Side-chain chemistry at a nanobody interface with L-dopachrome isomerase

The site on L-dopachrome isomerase from Marasmiineae posed a problem of mixed chemistry. Hydrophobic side chains lay among charged groups and glycine-containing loops, so a binder had to cover nonpolar surface without leaving polar atoms buried and unpaired. All structures and binding outcomes described here came from computation, and none was measured.

The target sequence was: MPIIELTTNVKAPDAKAFTTALSQKSAEILGMTKYVTVTYKYDESMIFGGTYDPAFTMNVLTVLGIPTEKNAGFSQGFFEFFEKELGVPNDRGYIVFNDPGADRLGYKGTTFNIILASMPSRD

The starting nanobody was: EVQLVESGGGLVQTGDSLRLSCAASGSLEVFRLMAWFRQAPGKQRELVARVSADGRTKYADFAKVRFTISRDTAKQTVYLQMSSLRPEDTAVYYCAVIQFPDAYWGQGTQVTVSS

Folding the sequences together gives this model.
């Protein structure tokens, strides 16, 4: 379920290949058995620390809770991936781990809180 | 695939306490929610309590004062401590693990509270 929103001033030569790799890597880092949703935005005008050198910001969004003791490991995995794939140094990005709560996520025309209360049995 | 093993149900008297346990195993994700639901005869299944991956809890209104959900993350086990039981708490209690979009359910454990 996590949603990854990446913004960077580094242009990926093949955006779909990049988002596929990020989706798979994100699942590995986050300990998921299914693919995660990823959006990638290229913004050539992104300024970070007063320069236009390679940089990123990213949101990791979930409504099932993010175990805070695991965030450092998640951060390390993502920063290593972006240094390798985008050439961004590990001091030129921020990752926000967000949990707005199940009553603030829409899915299937309703809220996730309502869906959780009525989920059917699976044998 | 996730398997759930529930225990702790039984026949008790009004005012008694009871502790339900649910051990989860299999393909467990970091971002999982664990919950207790109940279903009384002729009624729809309803949430009792849930605990998210970061330990935050939520309770149904009827459960807020008398029931406590907790977990042991090392054992992948969730508990429901029920106190001051009443005849209206009589139901089958189900453990659930939610790894969206999938939900996994135990077979249920019967709790019967006599007057």
């Amino acid at each position: 379920m996590p949603i990854i929103e990446l913004t960077t001033n580094v242009k990926a030569p093949d955006a779909k290949a990049f988002t596929t790799a990020l989706s798979q890597k994100s699942a590995e880092i986050l300990g998921m058995t299914k693919y995660v949703t990823v959006t990638y935005k290229y913004d050539e005008s992104m300024i970070f620390g007063g320069t236009y050198d390679p940089a990123f910001t990213m949101n990791v969004l979930t409504v099932l809770g993010i175990p805070t003791e695991k965030n450092a490991g998640f951060s390390q995995g993502f920063f290593e991936f972006f240094e390798k794939e985008l050439g961004v140094p590990n001091d030129r990005g921020y990752i926000v781990f967000n949990d707005p709560g199940a009553d603030r996520l829409g899915y299937k025309g309703t809220t996730f809180n309502i869906i959780l209360a009525s989920m059917p049995s699976r044998d | 695939e996730v398997q759930l093993v529930e225990s702790g149900g039984g026949l008790v008297q009004t005012g008694d306490s009871l502790r339900l346990s649910c051990a989860a195993s299999g393909s467990l994700e970091v971002f999982r929610l664990m919950a207790w639901f109940r279903q009384a005869p002729g009624k729809q299944r309803e949430l009792v309590a849930r605990v998210s991956a970061d330990g935050r809890t939520k309770y149904a209104d009827f459960a807020k004062v008398r029931f406590t959900i907790s977990r042991d993350t090392a054992k992948q086990t969730v508990y429901l401590q029920m106190s001051s039981l009443r005849p209206e708490d009589t139901a089958v209690y189900y453990c659930a693990v939610i790894q969206f979009p999938d939900a996994y359910w135990g077979q249920g454990t019967q709790v019967t509270v006599s007057s």

Numbering ran sequentially along each chain, not by an antibody scheme. Every swap was made in the nanobody, and each variant was built on and compared with the running best, initially the starting design.

The first variant, S27R+D54H, was predicted to destabilize the complex. Binder S27 had only grazed target T33, while D54 had rested on target G65, near the like charge of D99. The variant could not be placed reliably, so contacts offered no explanation, and it was dropped.

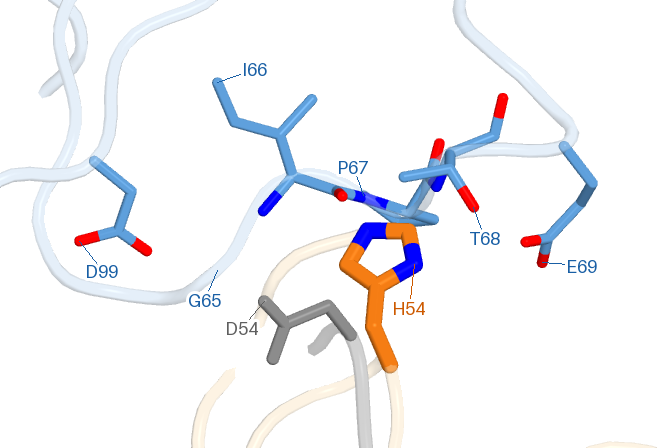
D54H near target G65 and D99, with the variant overlaid on the earlier pose (old side chain gray, new orange, target blue). These views use one predicted model apiece and draw its polar contacts as dashes; the discussion ignores those that don't recur across predictions.

E29S+V30I gave a predicted loss. Binder E29 had touched target M32 and hydrogen-bonded to both the backbone and side chain of T33, and V30 had met target P67 and K70. Serine may have been too short for those bonds, but the new pose was uncertain. The starting design remained.

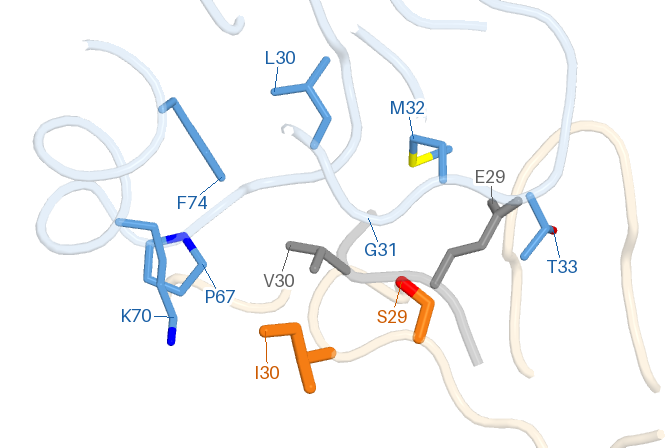
E29S+V30I near target M32, T33 and P67.

With A53S+K58Y, predicted binding was stronger. In CDR2, S53 kept alanine's backbone hydrogen bond to target L64 and added bonds to the L64 and G65 backbone. Y58 preserved lysine's hydrogen bond to target N113 and also lay against it. Either the added polar pairing or the ring could have helped, and both were carried forward.

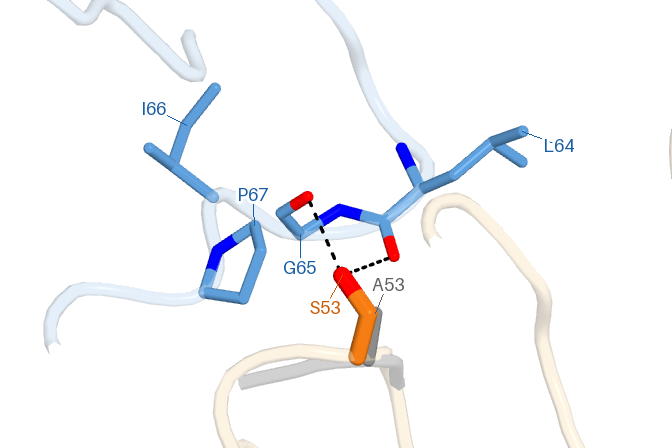
A53S beside target L64 and G65.

S52N+S53Y brought a predicted gain and became the running best. N52 rested against target L64, which serine had only brushed. Y53 gave up serine's extra bonds but retained the backbone link to target L64, reaching out to cover P67 and hydrogen-bond to E69. The broader contact probably compensated.

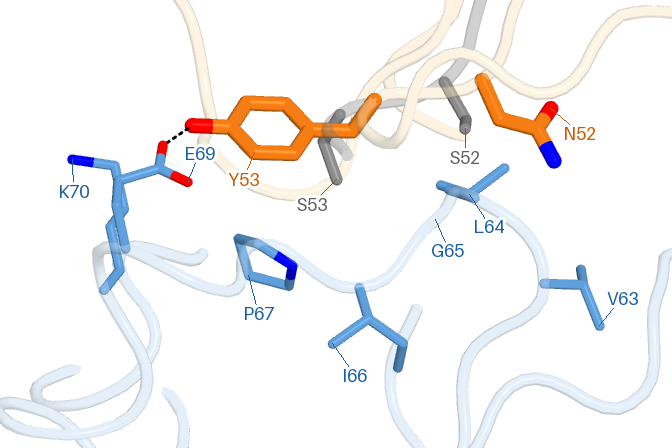
S52N+S53Y near target L64, P67 and E69.

Predicted binding weakened with F100L+A103V, which was discarded. In CDR3, F100 had spanned target M1, Y107, F112, I115 and M119, whereas leucine reached only F112. V103 met target M119 much as alanine had, and binder R50 lost its bond to target N113. A poorly filled hydrophobic pocket was a plausible cause.

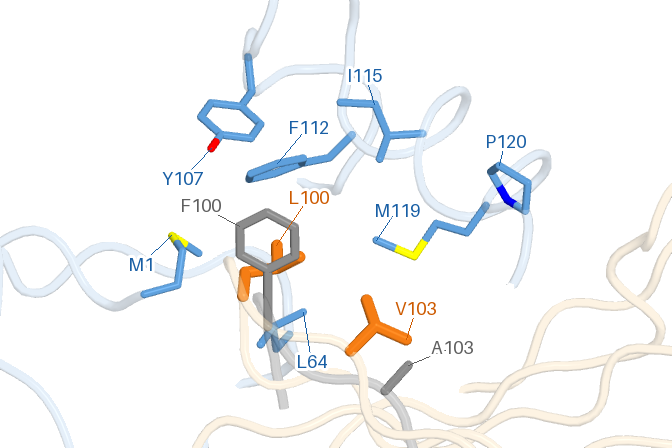
F100L+A103V near target Y107, F112 and M119.

F31L+R32N+L33I+Y53S was predicted to stabilize the complex. Binder F31 had touched target P2, L30, M32, T62, P67 and F74, while leucine settled on M32 and L64. Binder N32 stayed peripheral, I33 kept its hold on target L64 and L116, and S53 traded the ring's contacts for another bond to the L64 backbone. Binder V30 gained a backbone bond to target G31, hinting that CDR1 had reseated. All four swaps were kept, with no way to divide the credit.

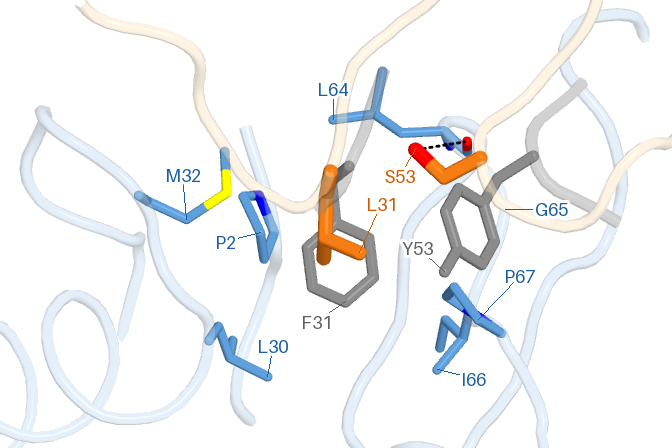
F31L+Y53S near target M32, L64 and P67.

A large predicted loss followed S53D+R56S. Although D53 formed a salt bridge with target K70, it lost serine's hydrogen bonds to target L64. S56 made no lasting contact where arginine had paired with target D99. The new ion pair apparently could not repay these losses, and the running best stood.

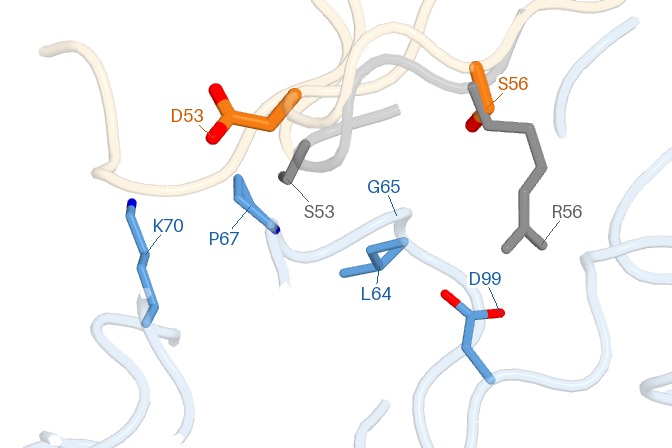
S53D+R56S near target L64, K70 and D99.

V30I+D54G+T57I strengthened predicted binding and was adopted. I30 lay on target P67 instead of G31 and K70, and position 57 stayed off the interface. Glycine removed a carboxylate from beside target D99, which gained hydrogen bonds from binder N52 and R56. Relief of charge repulsion was a reasonable, though unisolated, explanation.

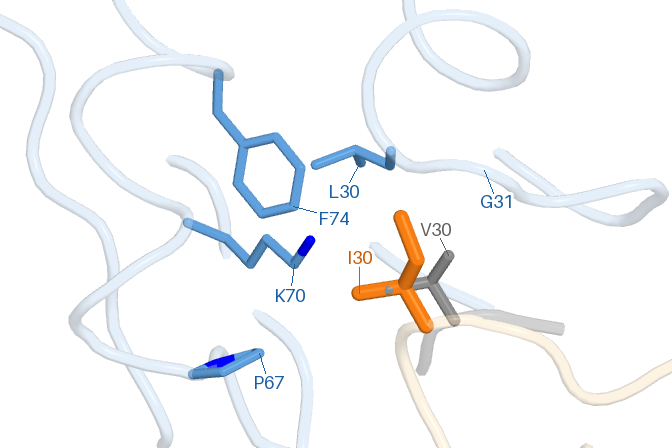
V30I near target G31, P67 and K70.

L31N+R50L+R56K was predicted to destabilize the complex severely and was set aside. N31 kept leucine's contacts and added a bond to the target G65 backbone. L50, however, lost arginine's bond to target N113 and scarcely reached L116. K56 still bonded to the backbone of target D99 but lacked the salt bridge, suggesting that positive charge alone could not replace arginine's reach and geometry.

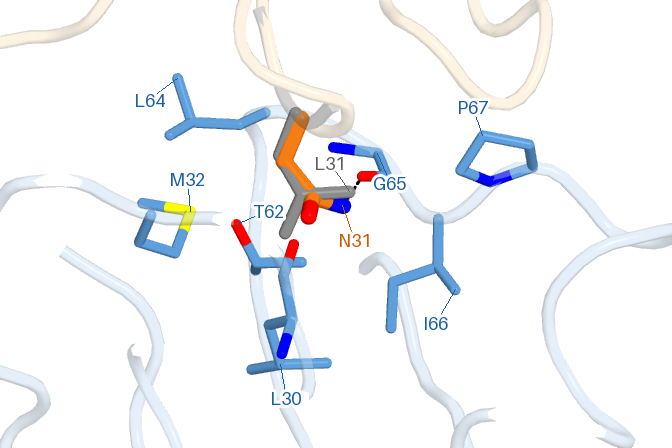
L31N near target M32, L64 and G65.

For E29A+N52S, predicted binding was weaker. A29 could not reproduce glutamate's hydrogen bonds to target T33, and S52 lost asparagine's bonds to target D99 and the V63 backbone. Both shorter side chains seemed to fall short of their partners, and neither was retained.

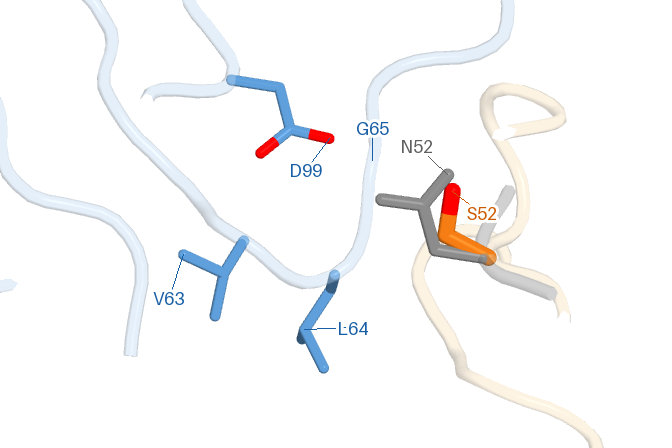
N52S near target V63 and D99.

S53T+Y58D+Y104F produced a predicted loss and was not kept. T53 added bonds to the target L64 and G65 backbone, and position 104 remained out of contact. D58 left target N113, against which tyrosine had rested, and binder D102 lost its salt bridge to target R122. These losses may have outweighed the added bonds.

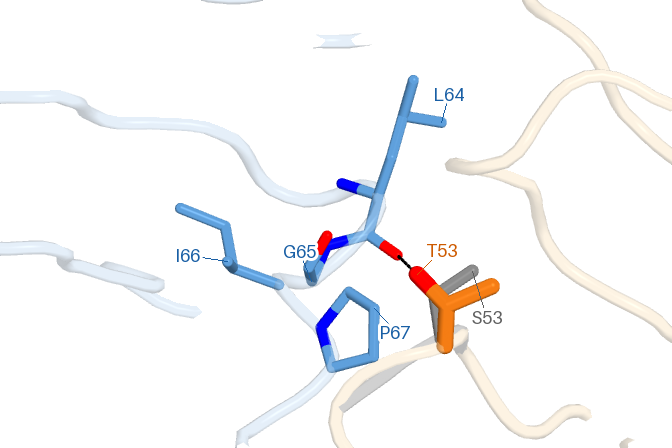
S53T beside target L64 and G65.

F100Y+Y104W left predicted binding essentially unchanged. Y100 occupied the same pocket as phenylalanine, suggesting room for the hydroxyl. W104 newly reached target R122, but binder D102 lost its salt bridge to that residue, so the changes may have cancelled. The running best was unaltered.

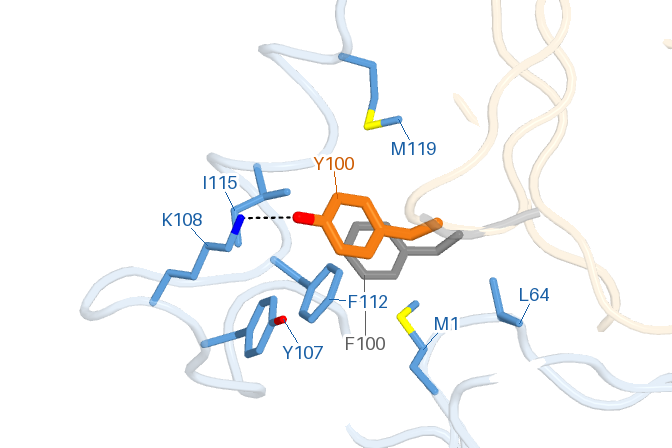
F100Y among target M1, Y107, F112, I115 and M119.

Predicted binding fell sharply with I30L+L31K+F100I, which was rejected. Binder I30 had covered target P67, L31 had met target M32 and L64, and F100 had filled its pocket. No dependable pose emerged, so the costs of placing lysine on a nonpolar patch and removing the ring remained conjecture.

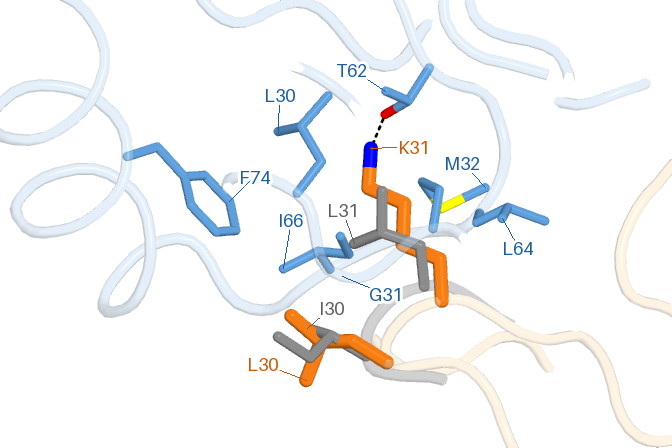
I30L+L31K near target M32 and L64.

S53G+G54D+F100H was much weaker in predicted binding and went no further. G53 kept the backbone bond to target L64 but lost P67. D54 put negative charge back near target D99, and binder N52 lost its bond there. The smaller, more polar H100 no longer reached target I115 or M119. Repulsion and poorer filling could both have contributed.

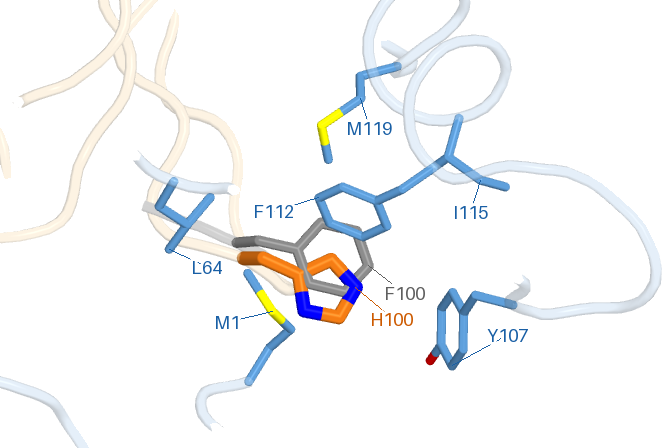
F100H near target Y107, F112, I115 and M119.

N52T+S53W+R56Y+Y58N incurred a large predicted loss. It replaced both binder residues that bonded to target D99, along with those meeting target P67 and N113 at positions 53 and 58. Without a trustworthy pose the cause could not be located, and the running best was retained.

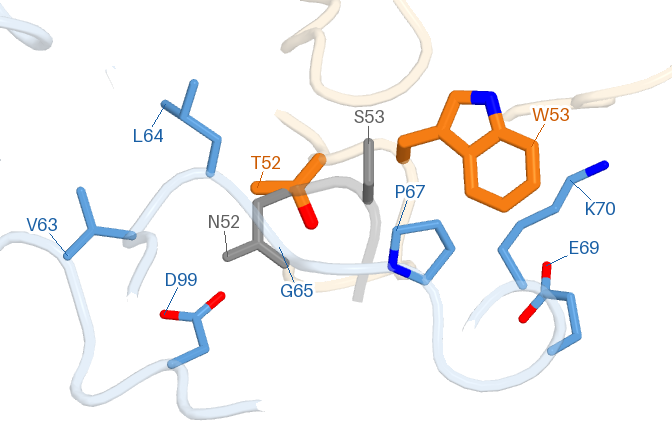
N52T+S53W near target V63, L64, P67 and D99.

E29T+L31T+A103V was predicted to destabilize the complex and was abandoned. T29 lost the bonds to target T33, T31 shifted from target M32 and L64 to G65 and I66, and V103 stayed on target M119. All three replacements of E29 had now accompanied predicted losses, consistent with a need for its long polar side chain.

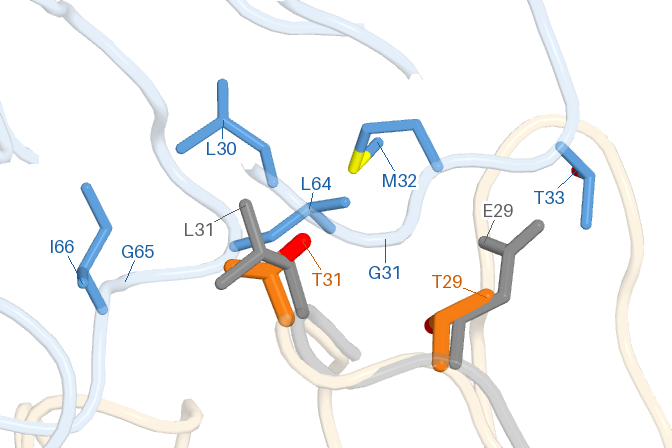
E29T+L31T near target M32, T33, G65 and I66.

With P101T+D102Q+A103Y, predicted binding declined. T101 touched target F112 where proline had met K34, and Y103 exchanged target M119 for P120 and a bond to the L116 backbone. Neutral Q102 lost aspartate's salt bridges to target K34 and R122, probably a cost the new contacts did not cover. This variant was also dropped.

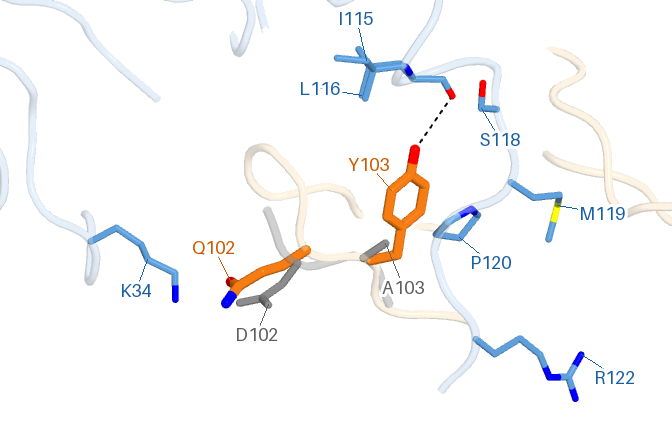
D102Q+A103Y near target K34, L116, M119 and R122.

The best design overall was therefore the one reached with V30I+D54G+T57I. It had a confidently modelled interface and far stronger predicted binding than the start, from which it differed by V30I+F31L+R32N+L33I+S52N+A53S+D54G+T57I+K58Y.

Its sequence was: EVQLVESGGGLVQTGDSLRLSCAASGSLEILNIMAWFRQAPGKQRELVARVNSGGRIYYADFAKVRFTISRDTAKQTVYLQMSSLRPEDTAVYYCAVIQFPDAYWGQGTQVTVSS

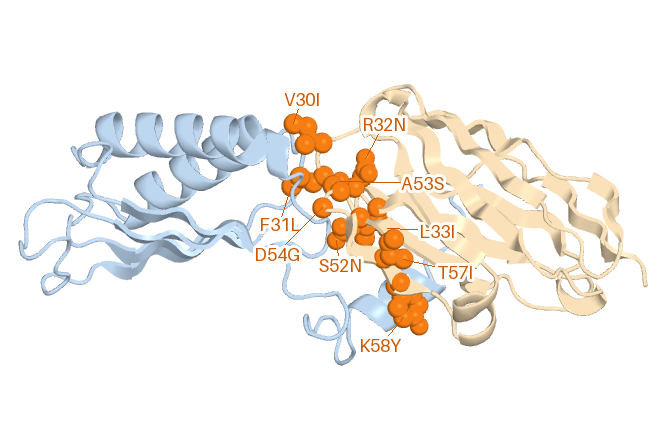
The final complex, with the target pale blue, the binder pale orange and side chains differing from the start as orange spheres.

Because swaps always came in groups, the preferences of single positions remained inferences. On the nonpolar surface, the predictions favored phenylalanine or tyrosine at binder position 100, in the pocket around target Y107 and F112, and aliphatic residues at 30, 31 and 33 against target P67, M32, L64 and L116. Binder I98, A103 and W105 covered target M119, although I98 and W105 were never varied.

Among polar contacts, the predictions favored binder E29 at target T33, R50 and Y58 at target N113, and D102 between target K34 and R122. Target D99 was best met by binder N52 and R56, with glycine at 54 and a neutral residue at 53 that kept the backbone bond to target L64. The predictions argued against acidic residues at binder positions 53 and 54, smaller or nonaromatic residues at 100, polar residues at 31, and shortening or neutralizing the side chains that held these polar partners.